Mutating a minibinder against a Ruminococcus transcriptional regulator

The target is a helix-turn-helix transcriptional regulator from Ruminococcus.

Target sequence: MTFAEKLKQVRIGCRLTQEQIAEIIGVTRKTIILYEAGDRTPKQEKVYESLANHFQTSVDFWKYDNTEDFEKTATIAYGADGKQQAQKLLSDAAGLFAGGALSDEDKEAVFNALQKVYWEIKMEKAKNSNE

Starting binder sequence: SPSKDEEILQKMLEKLKKVVDEIQDADDDDEADEIIDDFMDDFEEIADENGIDSEIYEKLKTLFEAILELVKKNR

Co-folded model of the target and the binder:
């Protein structure tokens, strides 16, 4: 996952506005909009450090794209339930391909599309905060 | 606890695993197409019965069709 994707999903899952997270990490709301659009990344280490301190992560979680980002982002955003649901999605998707039905490229494309659907479902639930 | 849409996704992924195996064992493209059509009908029925979000439904429909066509093509 990119920095933009991680920032957006953690913010939404933690029920923060763009203004609220801007205040937490010491940037403008416009800067958060540019970060989440993928049009800018932090130039100052202190931005990554502020995110890491607030969300109780490593600095490297924010600075680099990691293979475990999907599961970890779901955990930060939605807690143990989000972690369990993300783990089940990954396990079910891996099971689809155990028989060699798809190429490695097609498997990666399918994993990425399933992760996007996971985030769309989570974002729709957050919008409809009737539960 | 998972939302209704998350439960539908999980249920359909479990069914999809079986359908992939059935398509791989199909004798020809007509049999594979019948298996695909039956799965897509099951998805529509389950989605309607459980009141899935319309945007999520369309995204899942497109995704499942793409997966099943790739599986058919690669067999």
């Amino acid at each position: 996952m990119t920095f933009a994707e991680k920032l957006k999903q953690v913010r939404i899952g933690c029920r923060l506005t763009q203004e609220q997270i801007a205040e937490i990490i010491g940037v403008t709301r416009k800067t958060i909009i540019l970060y989440e659009a993928g049009d800018r990344t932090p130039k100052q280490e202190k931005v990554y450090e502020s995110l890491a301190n607030h969300f109780q992560t490593s600095v490297d979680f924010w600075k680099y794209d990691n293979t475990e980002d999907f599961e970890k982002t779901a955990t930060i955003a939605y807690g143990a339930d989000g972690k369990q649901q993300a783990q089940k999605l990954l396990s079910d998707a891996a099971g689809l391909f155990a028989g060699g039905a798809l190429s490695d490229e097609d498997k990666e494309a399918v994993f990425n599309a399933l992760q996007k659907v996971y985030w769309e479902i989570k974002m729709e639930k957050a919008k409809n905060s009737n539960e | 606890s998972p939302s209704k849409d998350e439960e539908i996704l999980q249920k359909m992924l479990e069914k999809l695993k079986k359908v992939v195996d059935e398509i791989q064992d199909a004798d020809d493209d007509d049999e594979a197409d019948e298996i695909i059509d039956d799965f897509m009908d099951d998805f529509e029925e389950i989605a309607d019965e459980n009141g899935i979000d319309s945007e999520i439904y369309e995204k899942l429909k497109t995704l499942f069709e793409a997966i099943l066509e790739l599986v058919k093509k690669n067999r």

All structures and outcomes here are computed predictions, and none has been measured.

1. What does p.Asp53Lys, in a binder loop, do to the starting design? Prediction: Modelled binding is reduced, and the start remains the running best. Binder Asp53 lies near the like charge of target Glu124, and the lysine rests against that glutamate. Pairing opposite charges looks helpful, so the contacts do not explain the loss.

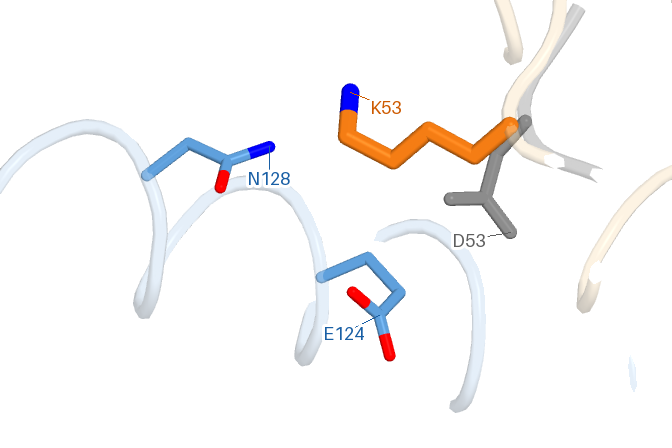
Binder p.Asp53Lys near target Glu124 and Asn128, with the old side chain gray, the new one orange and target residues blue. These views use one predicted model apiece and draw its polar contacts as dashes; the text counts only contacts that most of the models share.

2. How does p.Asp5Glu, in binder helix 1, fare? Prediction: Computed binding is improved, and the mutation is kept. Either side chain lies against target Ile121. Elsewhere, binder Asp53 now touches target Glu124, and binder Leu63 reaches target Val117. The extra methylene preserves the charge and may let the binder settle more snugly.

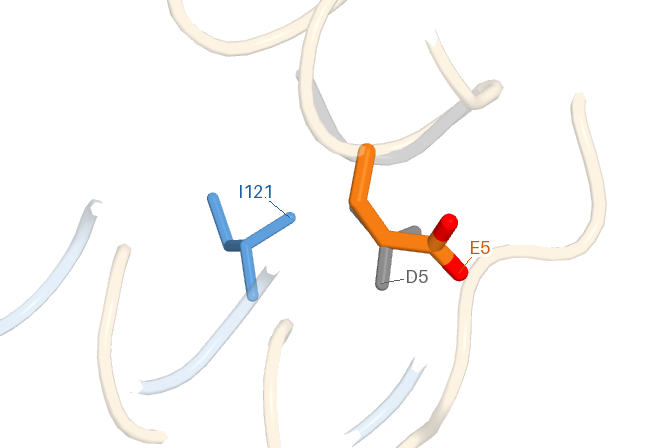
Binder p.Asp5Glu beside target Ile121.

3. What follows from p.Glu55Arg, in binder helix 3? Prediction: The mutation improves predicted binding and joins the running best. Binder Glu55 sits near target Glu124, whereas the arginine has no lasting partner at this step. Binder Lys59 also loses its salt bridge to target Glu120. Relief of repulsion beside this acidic patch is a plausible source of the gain.

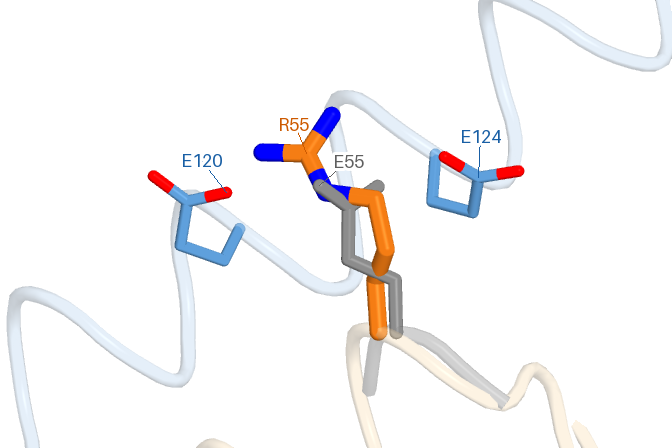
Binder p.Glu55Arg with target Glu120 and Glu124.

4. What is the effect of p.Leu16Asp, in binder helix 1? Prediction: Expected binding is reduced, so leucine stays. Both residues contact target Leu96, but only leucine matches its nonpolar surface. Aspartate probably pays to shed water there, with no opposite charge to compensate.

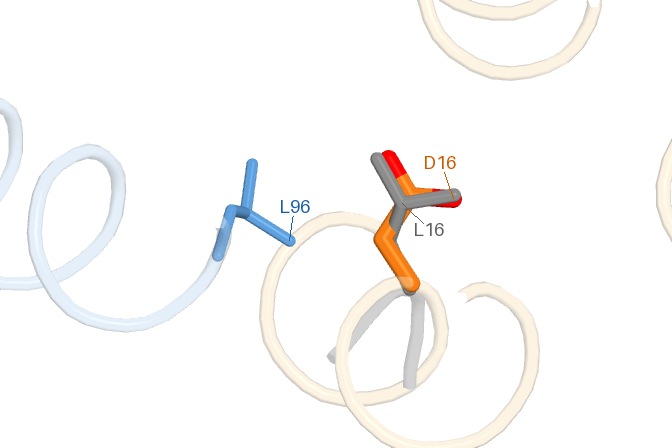
Binder p.Leu16Asp beside target Leu96.

5. How do p.Gln24Asp in binder helix 1 and p.Ile67Tyr in helix 3 fare together? Prediction: Modelled binding is greatly reduced, and neither is kept. Binder residue 24 loses its hold on target Ala101. Like the isoleucine, the tyrosine touches target Val110, but it also reaches target Leu96 and Leu102 and hydrogen bonds to the Leu96 backbone. Binder Asn74 replaces binder Val71 against target Ala101, while binder Ser1 and Leu13 part from target Asp81 and Leu114, respectively. The ring's bulk or the new charge may shift the binder, but this step cannot separate them.

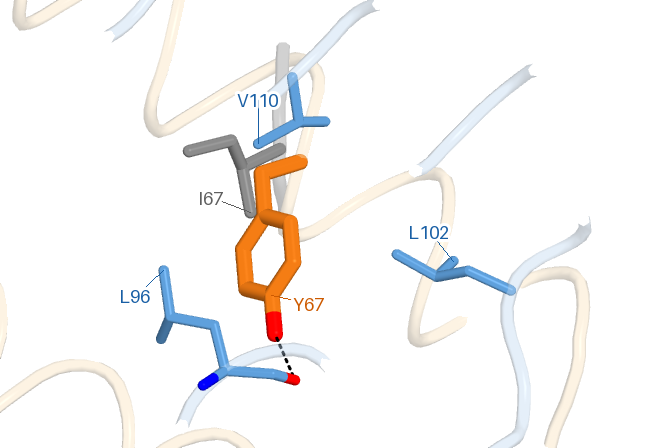
Binder p.Ile67Tyr among target Leu96, Leu102 and Val110.

6. What happens with p.Ile56Tyr and p.Lys59Tyr, both in binder helix 3? Prediction: The pair sharply reduces predicted binding and is dropped. Beforehand, binder Ile56 fits against target Glu120, Ile121 and Glu124, and binder Lys59 leans on target Glu120. Afterwards the binder cannot be placed reliably, leaving the new contacts unknown. Aromatic rings a helical turn apart may crowd this surface, though neither can be blamed individually.

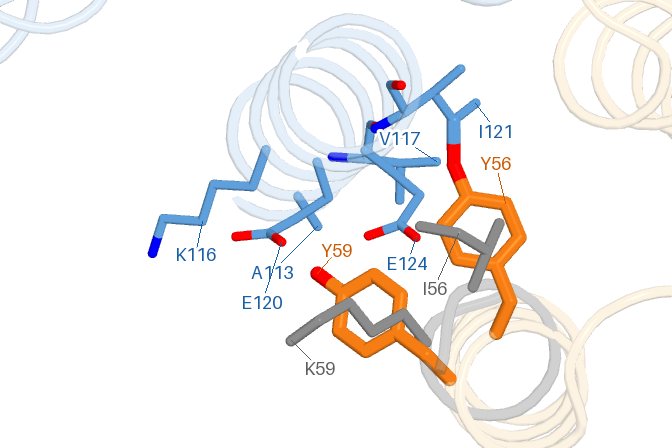
Binder p.Ile56Tyr and p.Lys59Tyr with target Ala113, Lys116, Val117, Glu120, Ile121 and Glu124.

7. What does p.Leu9Met do in binder helix 1? Prediction: Computed binding is essentially unchanged, and the running best stands. The leucine only grazes target Leu89, Leu114, Val117 and Ile121, while methionine sits more firmly against all but Leu89. The flexible chain seems to suit this hydrophobic patch, yet closer contact brings no clear benefit.

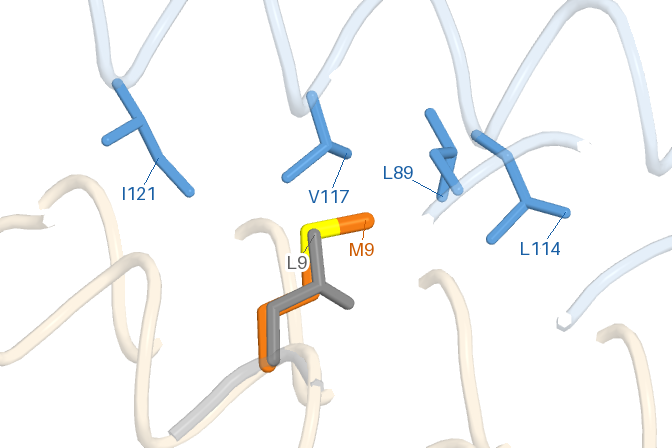
Binder p.Leu9Met among target Leu89, Leu114, Val117 and Ile121.

8. How does the design respond to p.Gln24Glu, in binder helix 1? Prediction: There is a large reduction in modelled binding, so glutamine stays. Glutamate still touches target Ala101. However, binder Val71 loses target Ala101 and Leu102, and binder Asn74 loses a hydrogen bond to the Ala101 backbone. Since size hardly changes, negative charge beside this uncharged target loop is the likely cause, and it may also have mattered in step 5.

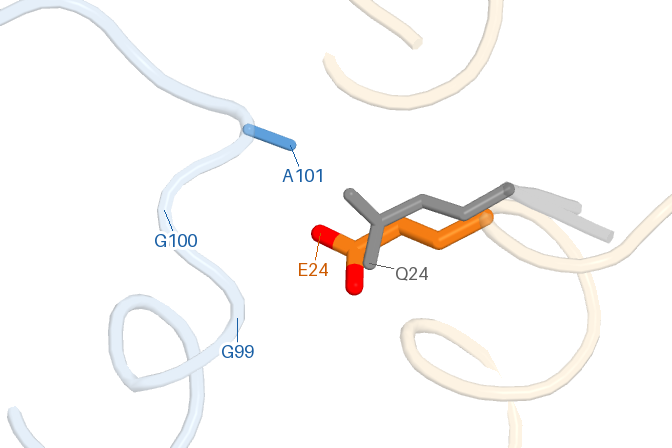
Binder p.Gln24Glu beside target Gly99, Gly100 and Ala101.

9. What comes of p.Val20Leu in binder helix 1 with p.Lys59Tyr in helix 3? Prediction: Expected binding is reduced, and both are set aside. Binder Val20 brushes target Leu96 and Ala101, while leucine brushes only Leu96. The tyrosine keeps lysine's contact with target Glu120 and adds target Lys116, and binder Arg55 forms a salt bridge to Glu120. Meanwhile, binder Lys17 loses its packing and salt bridge with target Asp92, and binder Asn74 its bond to target Ala101. Neither mutation is isolated, but Tyr59 can evidently be placed, hinting that Tyr56 contributed to the disruption in step 6.

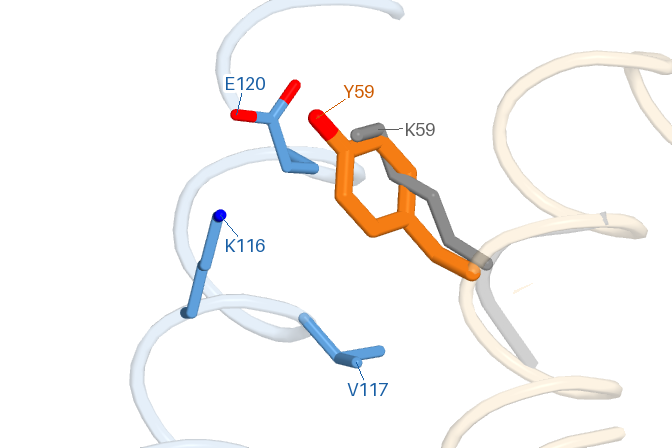
Binder p.Lys59Tyr with target Lys116, Val117 and Glu120.

10. What results from p.Lys17Gln in binder helix 1 with p.Ala66Leu in helix 3? Prediction: Together they improve predicted binding, and both are carried forward. Glutamine keeps lysine's contacts with target Gly95 and Leu96 but gives up target Asp92, salt bridge included. Binder Ala66 has no stable partner, whereas leucine lightly touches target Ala109 and Ala113. A neutral residue near Leu96, added nonpolar surface on helix 3, or both could account for the gain.

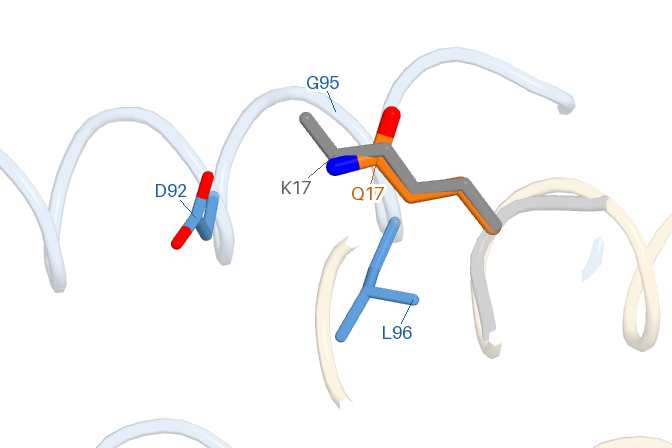
Binder p.Lys17Gln beside target Asp92, Gly95 and Leu96.

11. How does p.Leu13His, in binder helix 1, fare? Prediction: Computed binding is greatly reduced, and leucine is retained. The leucine lies against target Asp92 and Leu114, and histidine trades Leu114 for target Leu96. Binder Leu66 gains target Val110, but binder Ser1, Leu9 and Gln10 lose target Asp81, Ile121 and Lys88, respectively. A polar ring probably fits poorly among the target's leucines and unsettles the start of helix 1.

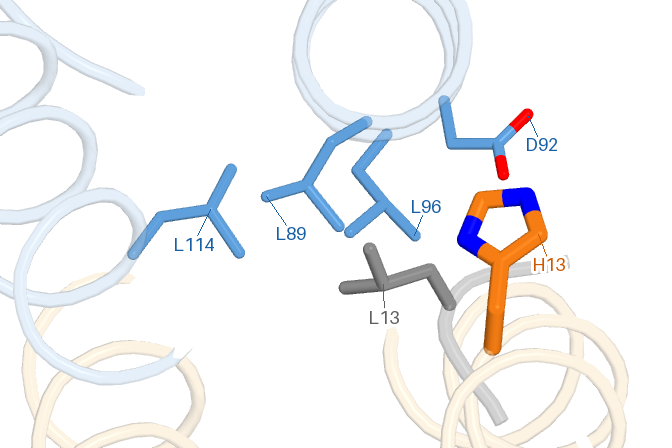
Binder p.Leu13His among target Leu89, Asp92, Leu96 and Leu114.

12. What do p.Pro2Leu, in the binder's opening loop, and p.Asp25Ala, in helix 1, do together? Prediction: Modelled binding stays about level, so neither is adopted. The proline skims target Gln85 and Lys125, while leucine settles on Gln85. Binder Ser1 loses its backbone hydrogen bond to target Asp81, and binder residue 25 has no regular target contact in either form. These changes may be too peripheral to matter.

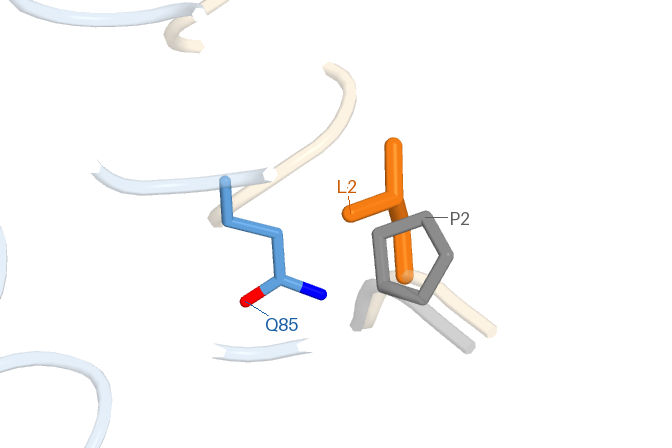
Binder p.Pro2Leu beside target Gln85.

13. What is the effect of p.Asp53Ser, in the loop before binder helix 3? Prediction: It leaves expected binding much the same, and aspartate stays. Serine replaces an acid-to-acid contact with a hydrogen bond to target Glu124. Taken with step 1, this suggests that the aspartate's charge costs little.

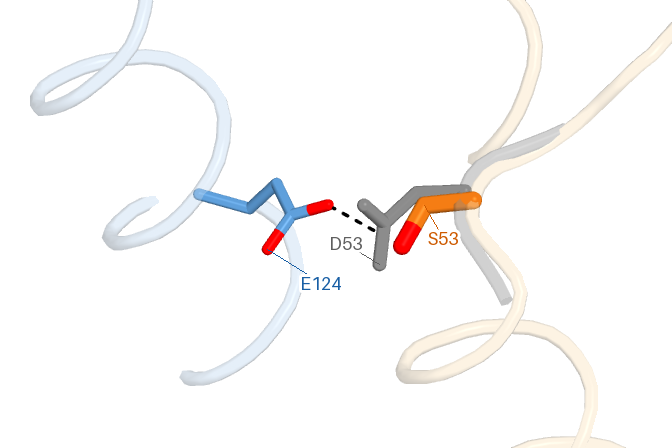
Binder p.Asp53Ser beside target Glu124.

14. What follows from p.Glu58Lys and p.Thr62Gly, in binder helix 3? Prediction: No clear change in computed binding appears, and neither is kept. Neither position engages the target steadily, before or after, which may explain the tolerance. Binder Glu6 gains a salt bridge to target Lys125 without evident net benefit.

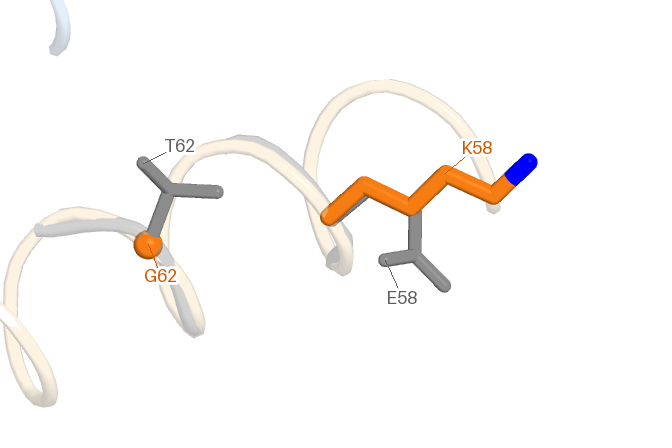
Binder p.Glu58Lys and p.Thr62Gly, with no target residue near enough to draw.

15. How does the design respond to p.Asp21Lys, in binder helix 1? Prediction: Modelled binding is effectively unchanged, so the running best holds. Neither side chain has a persistent target partner, though binder Gln24 gains a hydrogen bond to the backbone of target Gly99. Charge at binder position 21 seems unimportant.

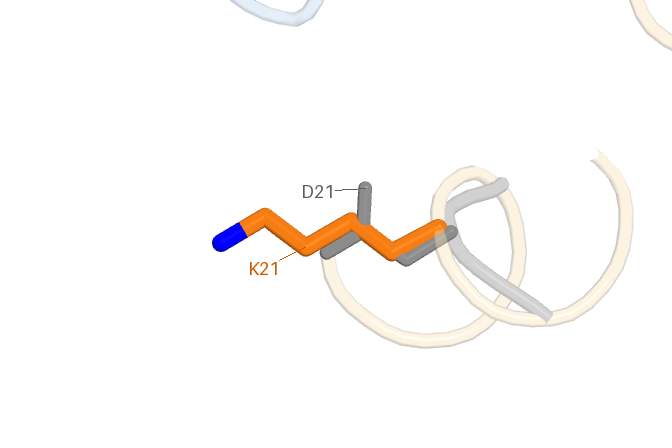
Binder p.Asp21Lys, with no target residue close enough to show.

16. What does p.Pro2Leu do alone in the binder's opening loop? Prediction: Expected binding is about the same, and proline stays. Leucine again swaps faint contact with target Gln85 and Lys125 for firmer contact with Gln85, and binder Gln24 bonds to the backbone of target Gly99. Comparison with step 12 suggests that p.Asp25Ala is also close to neutral.

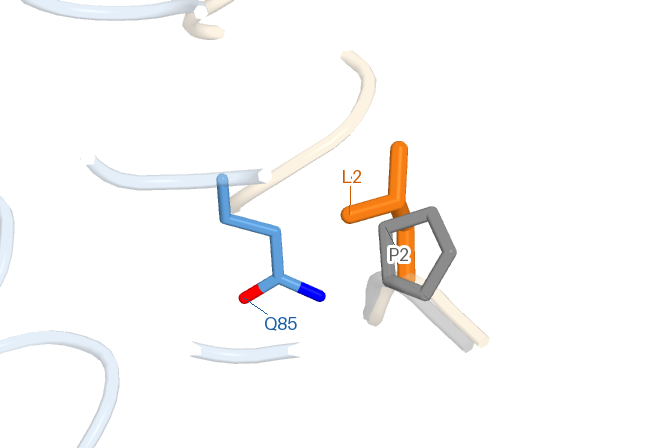
Binder p.Pro2Leu next to target Gln85.

17. What happens with p.Leu16Ala and p.Asp21Lys, both in binder helix 1? Prediction: The pair leaves predicted binding roughly unchanged and is not adopted. Alanine scarcely reaches target Leu96, where leucine rests, and binder residue 21 remains unpartnered. Binder Ile67 now meets Leu96, perhaps compensating, and binder Gln24 bonds to the backbone of target Gly99. The loss in step 4 therefore probably reflects aspartate's charge more than the missing leucine.

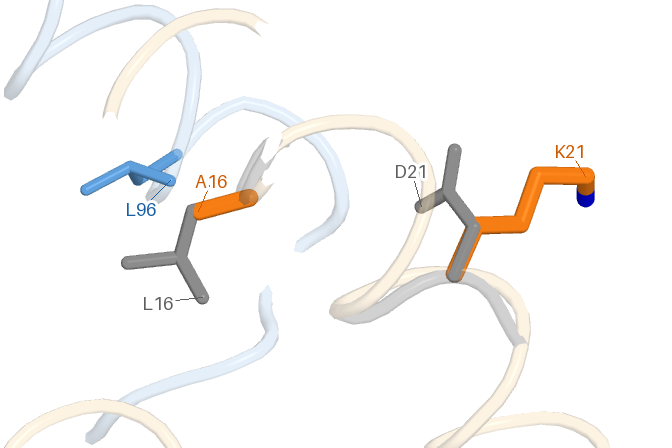
Binder p.Leu16Ala and p.Asp21Lys with target Leu96.

The overall best is the design from step 10, carrying p.Asp5Glu, p.Lys17Gln, p.Glu55Arg and p.Ala66Leu. Its predicted binding is greatly improved over the start, and its interface is modelled with confidence.

Final binder sequence: SPSKEEEILQKMLEKLQKVVDEIQDADDDDEADEIIDDFMDDFEEIADENGIDSRIYEKLKTLFELILELVKKNR

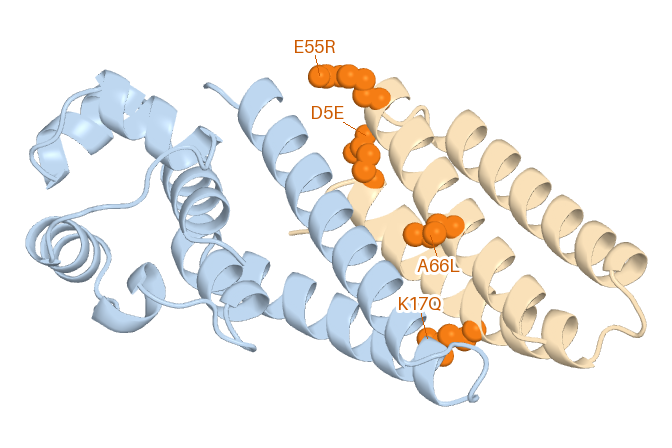
The whole final complex, with the target pale blue, the binder pale orange and side chains that differ from the start as orange spheres.

Against this target, the predictions favor a largely aliphatic face on binder helices 1 and 3. Binder Leu13 and Leu63 meet target Leu114, binder Leu9 and Ile56 meet target Ile121, and binder Ile67 and Val71 cover target Val110 and the Ala101 loop, respectively. Binder position 9 tolerates methionine, and position 16 appears to tolerate alanine.

Around that face, they favor a binder with glutamate at 5, neutral glutamine at 24, and glutamine at 17 together with leucine at 66. They also favor arginine at 55, which forms a salt bridge to target Glu124 in the final model. They disfavor acids at binder positions 16 and 24, histidine at 13 and lysine at 53. Every design with tyrosine at 56, 59 or 67 also has reduced predicted binding, although each tyrosine came with another mutation.